The binder covered a patch on TsaE, a tRNA threonylcarbamoyladenosine biosynthesis protein from Bacteroidota, where short helices and adjoining loops displayed leucines and alanines among acidic side chains. The binder, a 77-residue minibinder, met this surface with its second and third helices. Every structure and binding outcome here came from computation, with nothing measured in the laboratory.

Target sequence: MVYEIKSIETLDKFAQSLIEEWGDKRIFALEGPMGAGKTTIINSICRHLQCMDNVSSPTFAIINVYRTKEQGNIYHFDLYRLKNADELLATGALEYFDSGSWCFIEWPEIADNLLPDDTVWIKIRVLEDDTRRLEVQLKAGNCQKTM

Starting binder: SKSDAENAAEAARYEKKRDELFEQVMGSESERVKEIVRKYVERKKAAAEKADPKRRRTILRRMVNQLRRVLRYLRSQ

Each round tested a mutation of the binder against the baseline, the best design up to that point.

## Round 1: Ser76Glu

The binder's Ser76, near the end of helix 3, formed a hydrogen bond with the target's Asn113. Replacing it with glutamate weakened predicted binding, and the baseline stood. Glu76 still bonded to Asn113, so the contacts did not explain the loss. A longer, negative side chain may have been a poor match for this acidic surface.

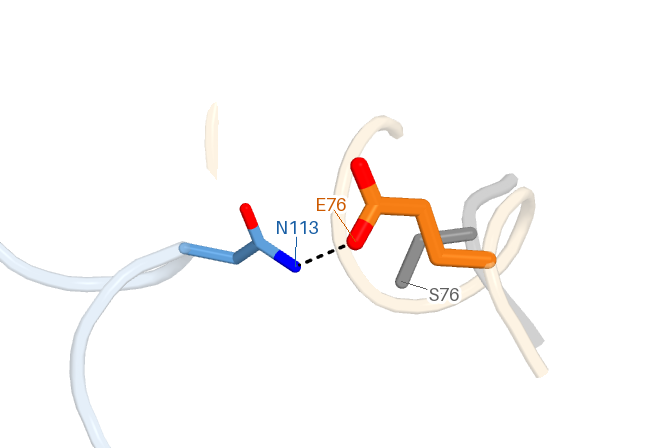
Ser76Glu beside the target's Asn113, with the old side chain in gray, the new one in orange and target residues in blue. Dashes in these pictures mark polar contacts in a single prediction; the discussion ignores those that don't recur across predictions.

## Round 2: Val33Trp

Val33, in binder helix 2, rested against the target's Leu89. Tryptophan there brought a large predicted loss and was discarded. The complex could no longer be modelled with confidence, probably because the bulky indole did not fit in valine's place.

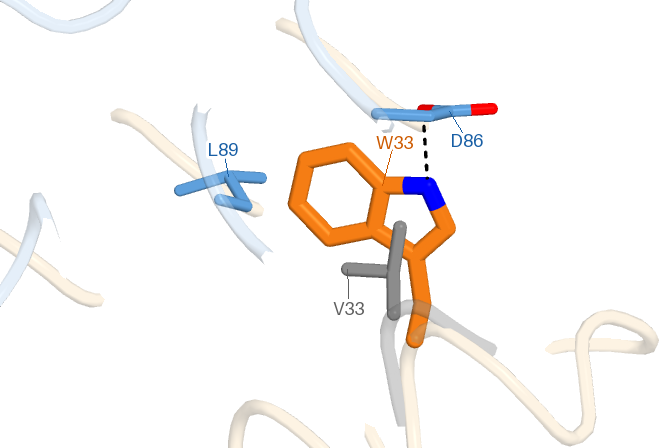
Val33Trp with the target's Asp86 and Leu89.

## Round 3: Tyr73Arg

From binder helix 3, Tyr73 lay against the target's Ala85, Asp86, Leu89 and Leu114, and hydrogen-bonded to Asp86 through both backbone and side chain. With arginine, predicted binding was far weaker, and tyrosine stayed. No reliable binding arrangement emerged. Although arginine can pair with aspartate, it likely could not replace a ring that covered nonpolar surface while positioning a hydroxyl group.

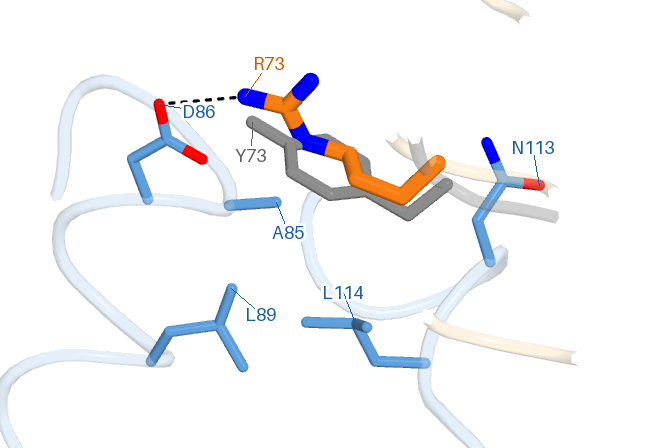
Tyr73Arg among the target's Ala85, Asp86, Leu89, Asn113 and Leu114.

## Round 4: Ile36Ser

Ile36, in binder helix 2, contacted the target's Leu89 and Ala90. Shrinking it to serine left predicted binding about the same, so the baseline was retained. Ser36 still touched Leu89 and added a hydrogen bond to its backbone. Elsewhere, the binder's Ser30 bonded to target Asp86 and its Arg32 settled against Ala90, perhaps offsetting the lost bulk.

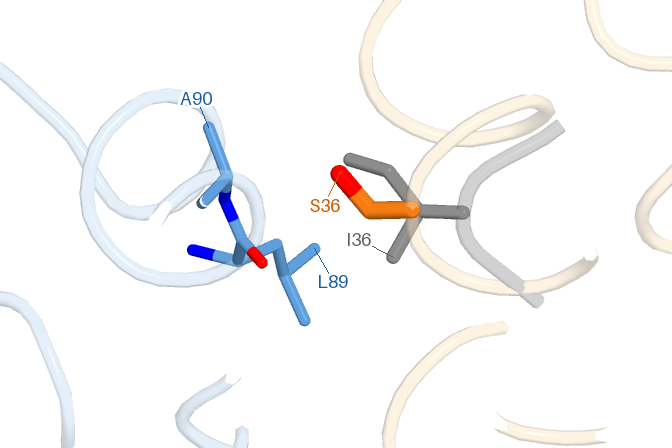
Ile36Ser next to the target's Leu89 and Ala90.

## Round 5: Ser76Leu

This mutation put leucine in place of the binder serine that bonded to target Asn113. The result was a large predicted loss, and it was dropped. The binder's placement became uncertain. Leucine's side chain cannot form hydrogen bonds, and since glutamate had also lost ground, the position seemed to prefer something both small and polar.

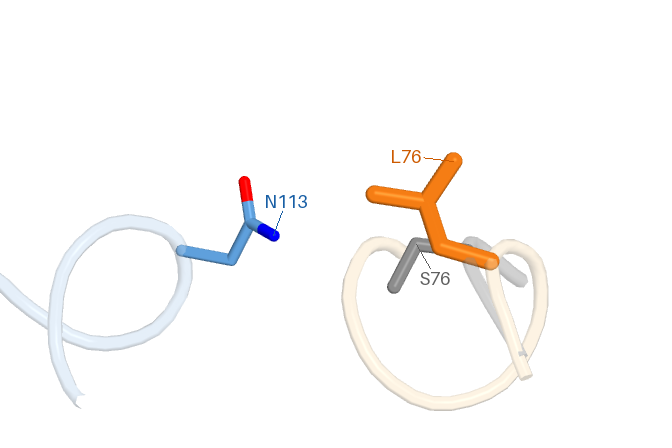
Ser76Leu near the target's Asn113.

## Round 6: Ile36Phe

Phenylalanine replaced the binder's Ile36 over the target's Leu89 and Ala90. Predicted binding was weaker, and isoleucine remained. Phe36 touched the same residues, suggesting that the ring added bulk without finding more surface to cover.

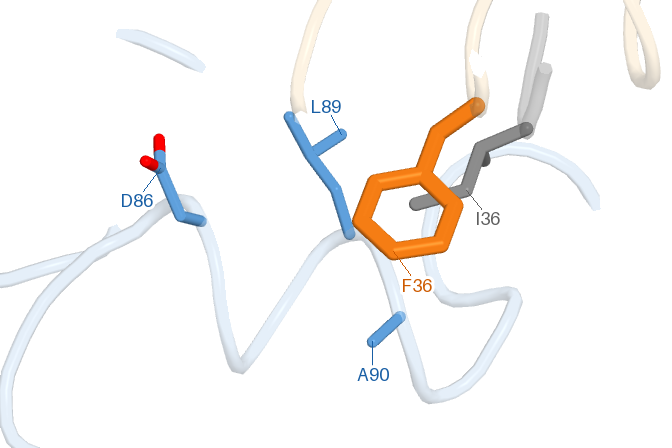
Ile36Phe with the target's Asp86, Leu89 and Ala90.

## Round 7: Ile36Gln

The same binder isoleucine, facing target Leu89 and Ala90, became glutamine. This gave a predicted loss and was not kept. Gln36 preserved those contacts, but the binder's Gln66 lost its hydrogen bond to the backbone of target Leu94. As serine had been tolerated, length was a likelier cause than polarity alone.

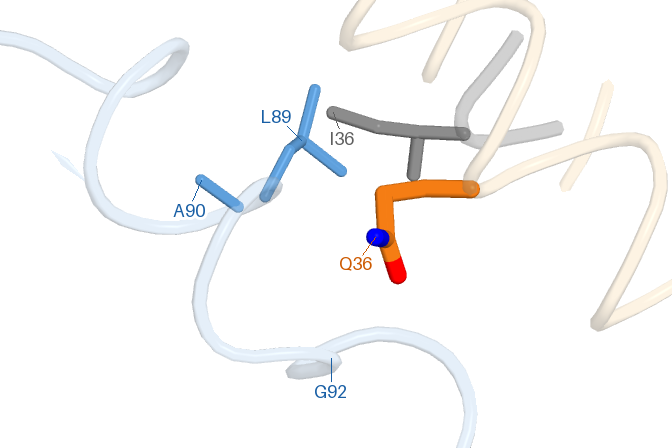
Ile36Gln beside the target's Leu89, Ala90 and Gly92.

## Round 8: Ile36Met

Methionine offered a flexible, nonpolar substitute for the binder's Ile36 against target Leu89 and Ala90. Predicted binding weakened, leaving the baseline in place. Met36 reached the same partners, so the contacts gave no explanation. Like phenylalanine and glutamine, however, it extends farther than isoleucine, which pointed to limited room.

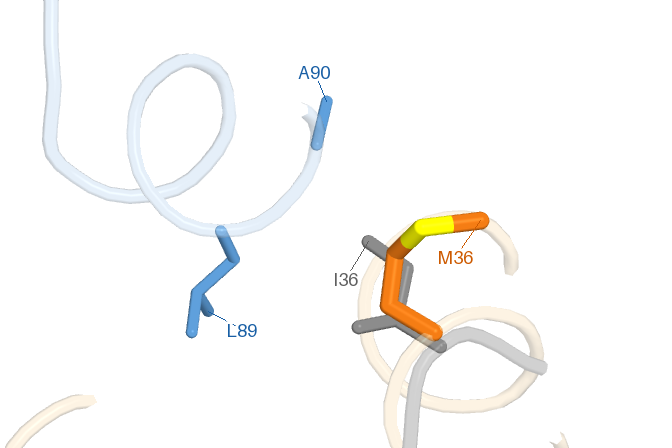
Ile36Met against the target's Leu89 and Ala90.

## Round 9: Arg32Thr

Arg32, in binder helix 2, only grazed the target's Asp86, Glu87 and Ala90. Threonine made no real difference to predicted binding and was not adopted. Thr32 had no persistent contact with the target, implying that the arginine had contributed little despite the acids nearby.

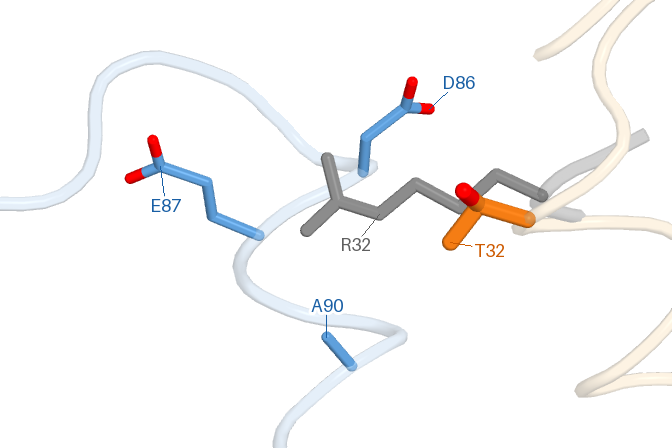
Arg32Thr near the target's Asp86, Glu87 and Ala90.

## Round 10: Arg69Ile

The binder's Arg69, in helix 3, ran along target Leu114, Leu115 and Pro116 and hydrogen-bonded to the Leu114 backbone. With isoleucine, predicted binding held about level, and arginine stayed. Ile69 touched Leu114 and Pro116 without the hydrogen bond, while the binder's Arg72 stopped packing against Asn113. Nonpolar contact apparently sufficed here.

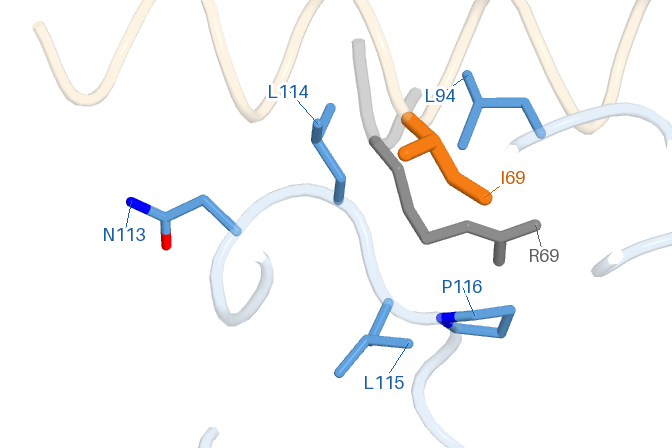
Arg69Ile with the target's Leu94 and the stretch from Asn113 to Pro116.

## Round 11: Ile36Val

Valine shortened the binder's Ile36, which touched target Leu89 and Ala90, by one carbon. Predicted binding was essentially unchanged, as was the baseline. Val36 kept only the Leu89 contact. Across the variants, this position appeared to accept smaller side chains but not longer ones.

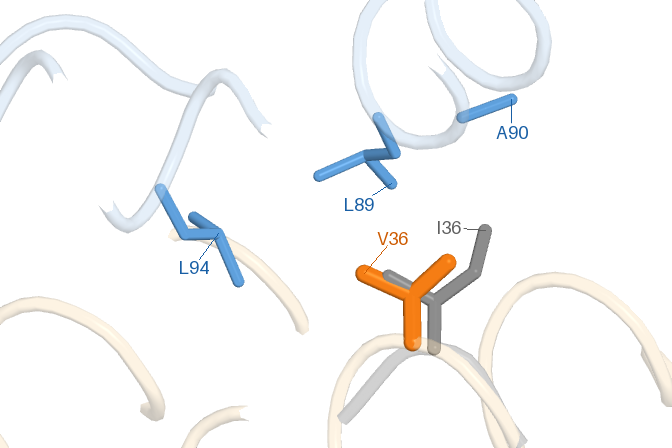
Ile36Val beside the target's Leu89, Ala90 and Leu94.

## Round 12: Arg62Asn

Arg62, in binder helix 3, leaned on the target's Asp98 and hydrogen-bonded to its backbone. Asparagine produced a predicted gain, and this design became the baseline. Asn62 made only glancing contact with Asp98, so the contacts did not account for the improvement. One possibility was that holding the long arginine in place had cost more than its bond returned.

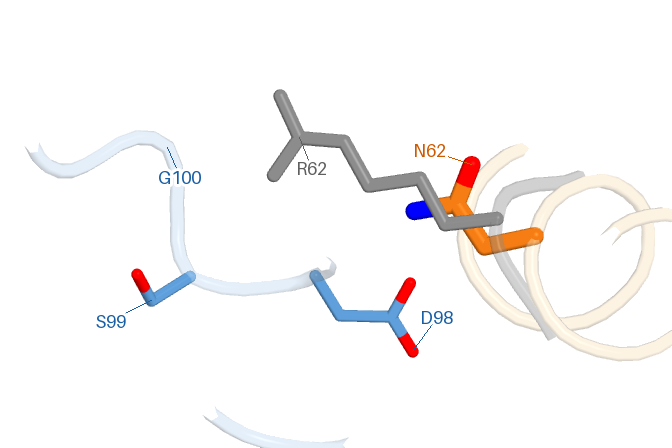
Arg62Asn near the target's Asp98, Ser99 and Gly100.

## Round 13: Arg32Ser

Serine replaced the binder's Arg32, which brushed target Asp86, Glu87 and Ala90. Against the new baseline there was neither a predicted gain nor a loss, and arginine was retained. Ser32 came only marginally into contact with Asp86. As with threonine, this suggested a peripheral position.

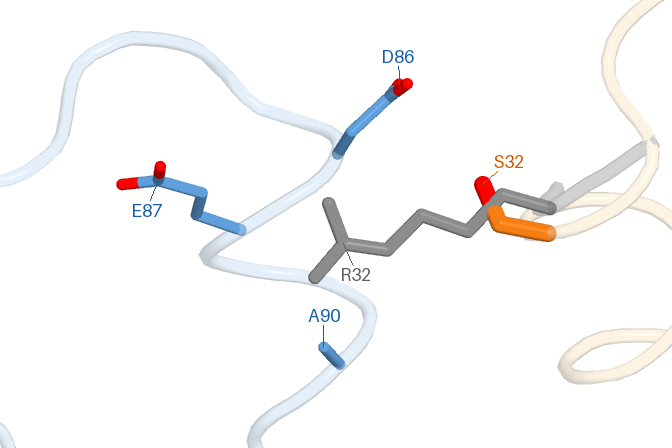
Arg32Ser with the target's Asp86, Glu87 and Ala90.

## Round 14: Arg72His

Arg72, in binder helix 3, lay against target Asn113, bonded to the backbones of Asn113 and Leu115, and formed a salt bridge with Asp117. It also sat near the like-charged target Lys139. Histidine led to weaker predicted binding and was rejected. His72 scarcely reached Asn113, and the binder's Arg69 lost its bond to the Leu114 backbone. The shorter, mostly neutral side chain probably gave up more than any relief from Lys139 could repay.

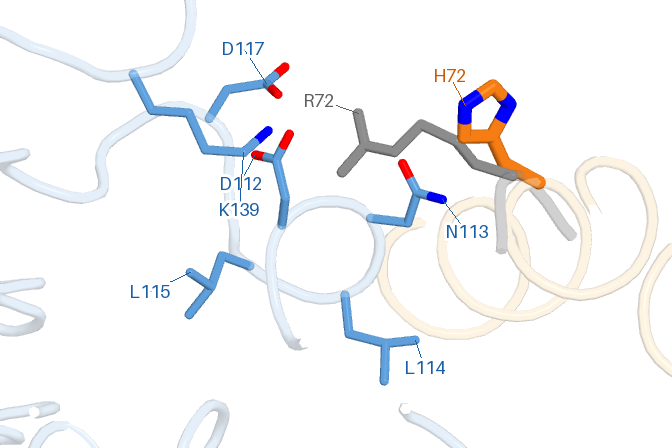
Arg72His with the target's Asp112 to Leu115, Asp117 and Lys139.

## Round 15: Ser30Asn

Ser30, in the binder loop before helix 2, was only just in touch with target Asp86. Asparagine strengthened predicted binding and joined Asn62 in the baseline. Asn30 formed a hydrogen bond with Asp86, likely because its amide could reach the acid more readily than serine's short hydroxyl.

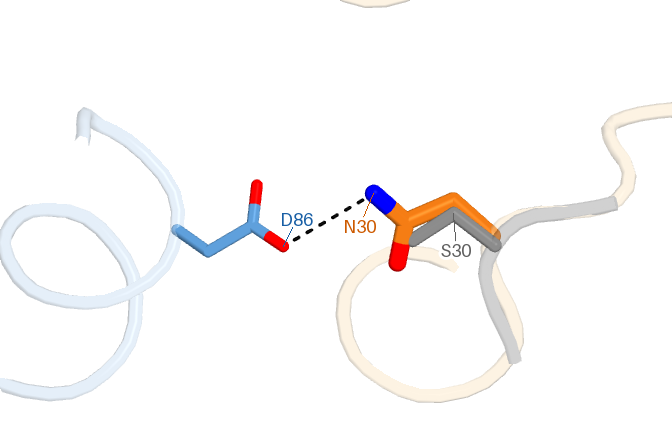
Ser30Asn next to the target's Asp86.

## Round 16: Gln66Arg

In the baseline, Gln66 of binder helix 3 contacted target Leu94 and Asp98, with hydrogen bonds to the Leu94 backbone and to Asp98. Arginine delivered a predicted gain and was carried forward. Arg66 formed a salt bridge with Asp98 and lay against Leu94 and Pro116, while the binder's Tyr40 also came to rest on Asp98.

The binder's Arg69 shifted too, giving up Pro116 and its Leu114 backbone bond for a Leu115 backbone bond and a salt bridge with Asp117. Binder Arg72 lost its bond to the Asn113 backbone. Arginine's charged tip and nonpolar stem plausibly suited this mixed surface, though the rearrangement may also have contributed.

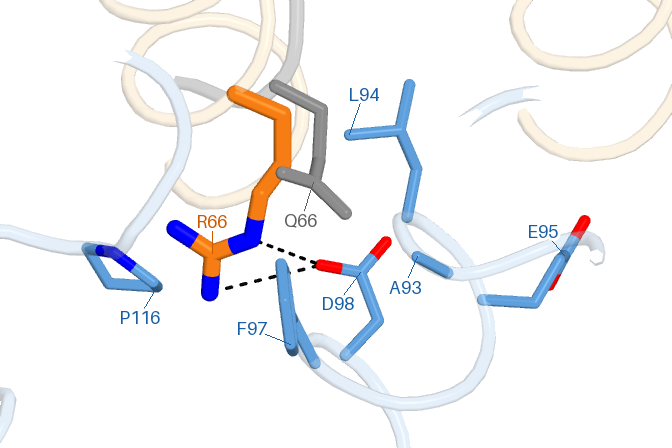
Gln66Arg among the target's Leu94, Glu95, Asp98 and Pro116.

## The final design

The best design carried Ser30Asn + Arg62Asn + Gln66Arg. Its predicted binding was far stronger than that of the starting binder, and its interface was modelled with confidence.

Final binder: SKSDAENAAEAARYEKKRDELFEQVMGSENERVKEIVRKYVERKKAAAEKADPKRRRTILRNMVNRLRRVLRYLRSQ

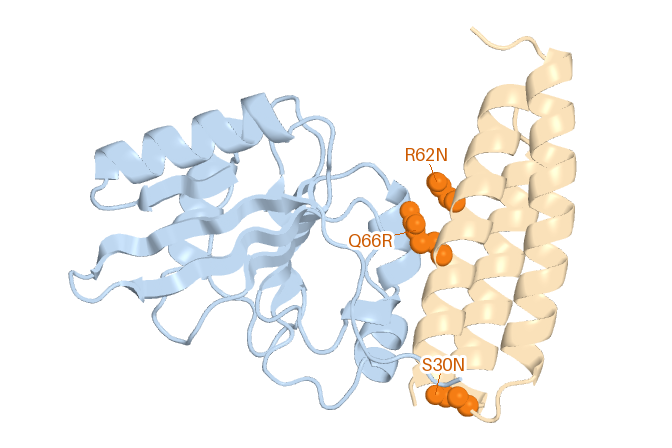
The whole final complex, with the target in pale blue, the binder in pale orange and the side chains that differ from the start as orange spheres.

## What this target wants

The predictions favored close-fitting nonpolar contact with the target's leucines, surrounded by partners for its acids. Binder Tyr73 covered Leu89 and Leu114 while bonding to Asp86. Compact side chains suited binder positions 33 and 36 over Leu89, with valine or serine also tolerated at 36. The binder's Tyr40 and Val70 covered Leu94, and its Arg43 and Lys44 paired with the Glu95 and Asp98 patch, though these positions were never mutated.

Around that core, the models preferred binder Asn30 for Asp86, Arg66 for Asp98, and Arg72 and the small, polar Ser76 for Asn113. Positive charge was not favored everywhere: asparagine outperformed arginine at 62, and arginine was dispensable at 32. Position 69 tolerated isoleucine, but that test preceded Arg69's salt bridge with Asp117.

The predictions argued against tryptophan at binder position 33, side chains longer than isoleucine at 36, histidine at 72, arginine in place of Tyr73, and glutamate or leucine at 76.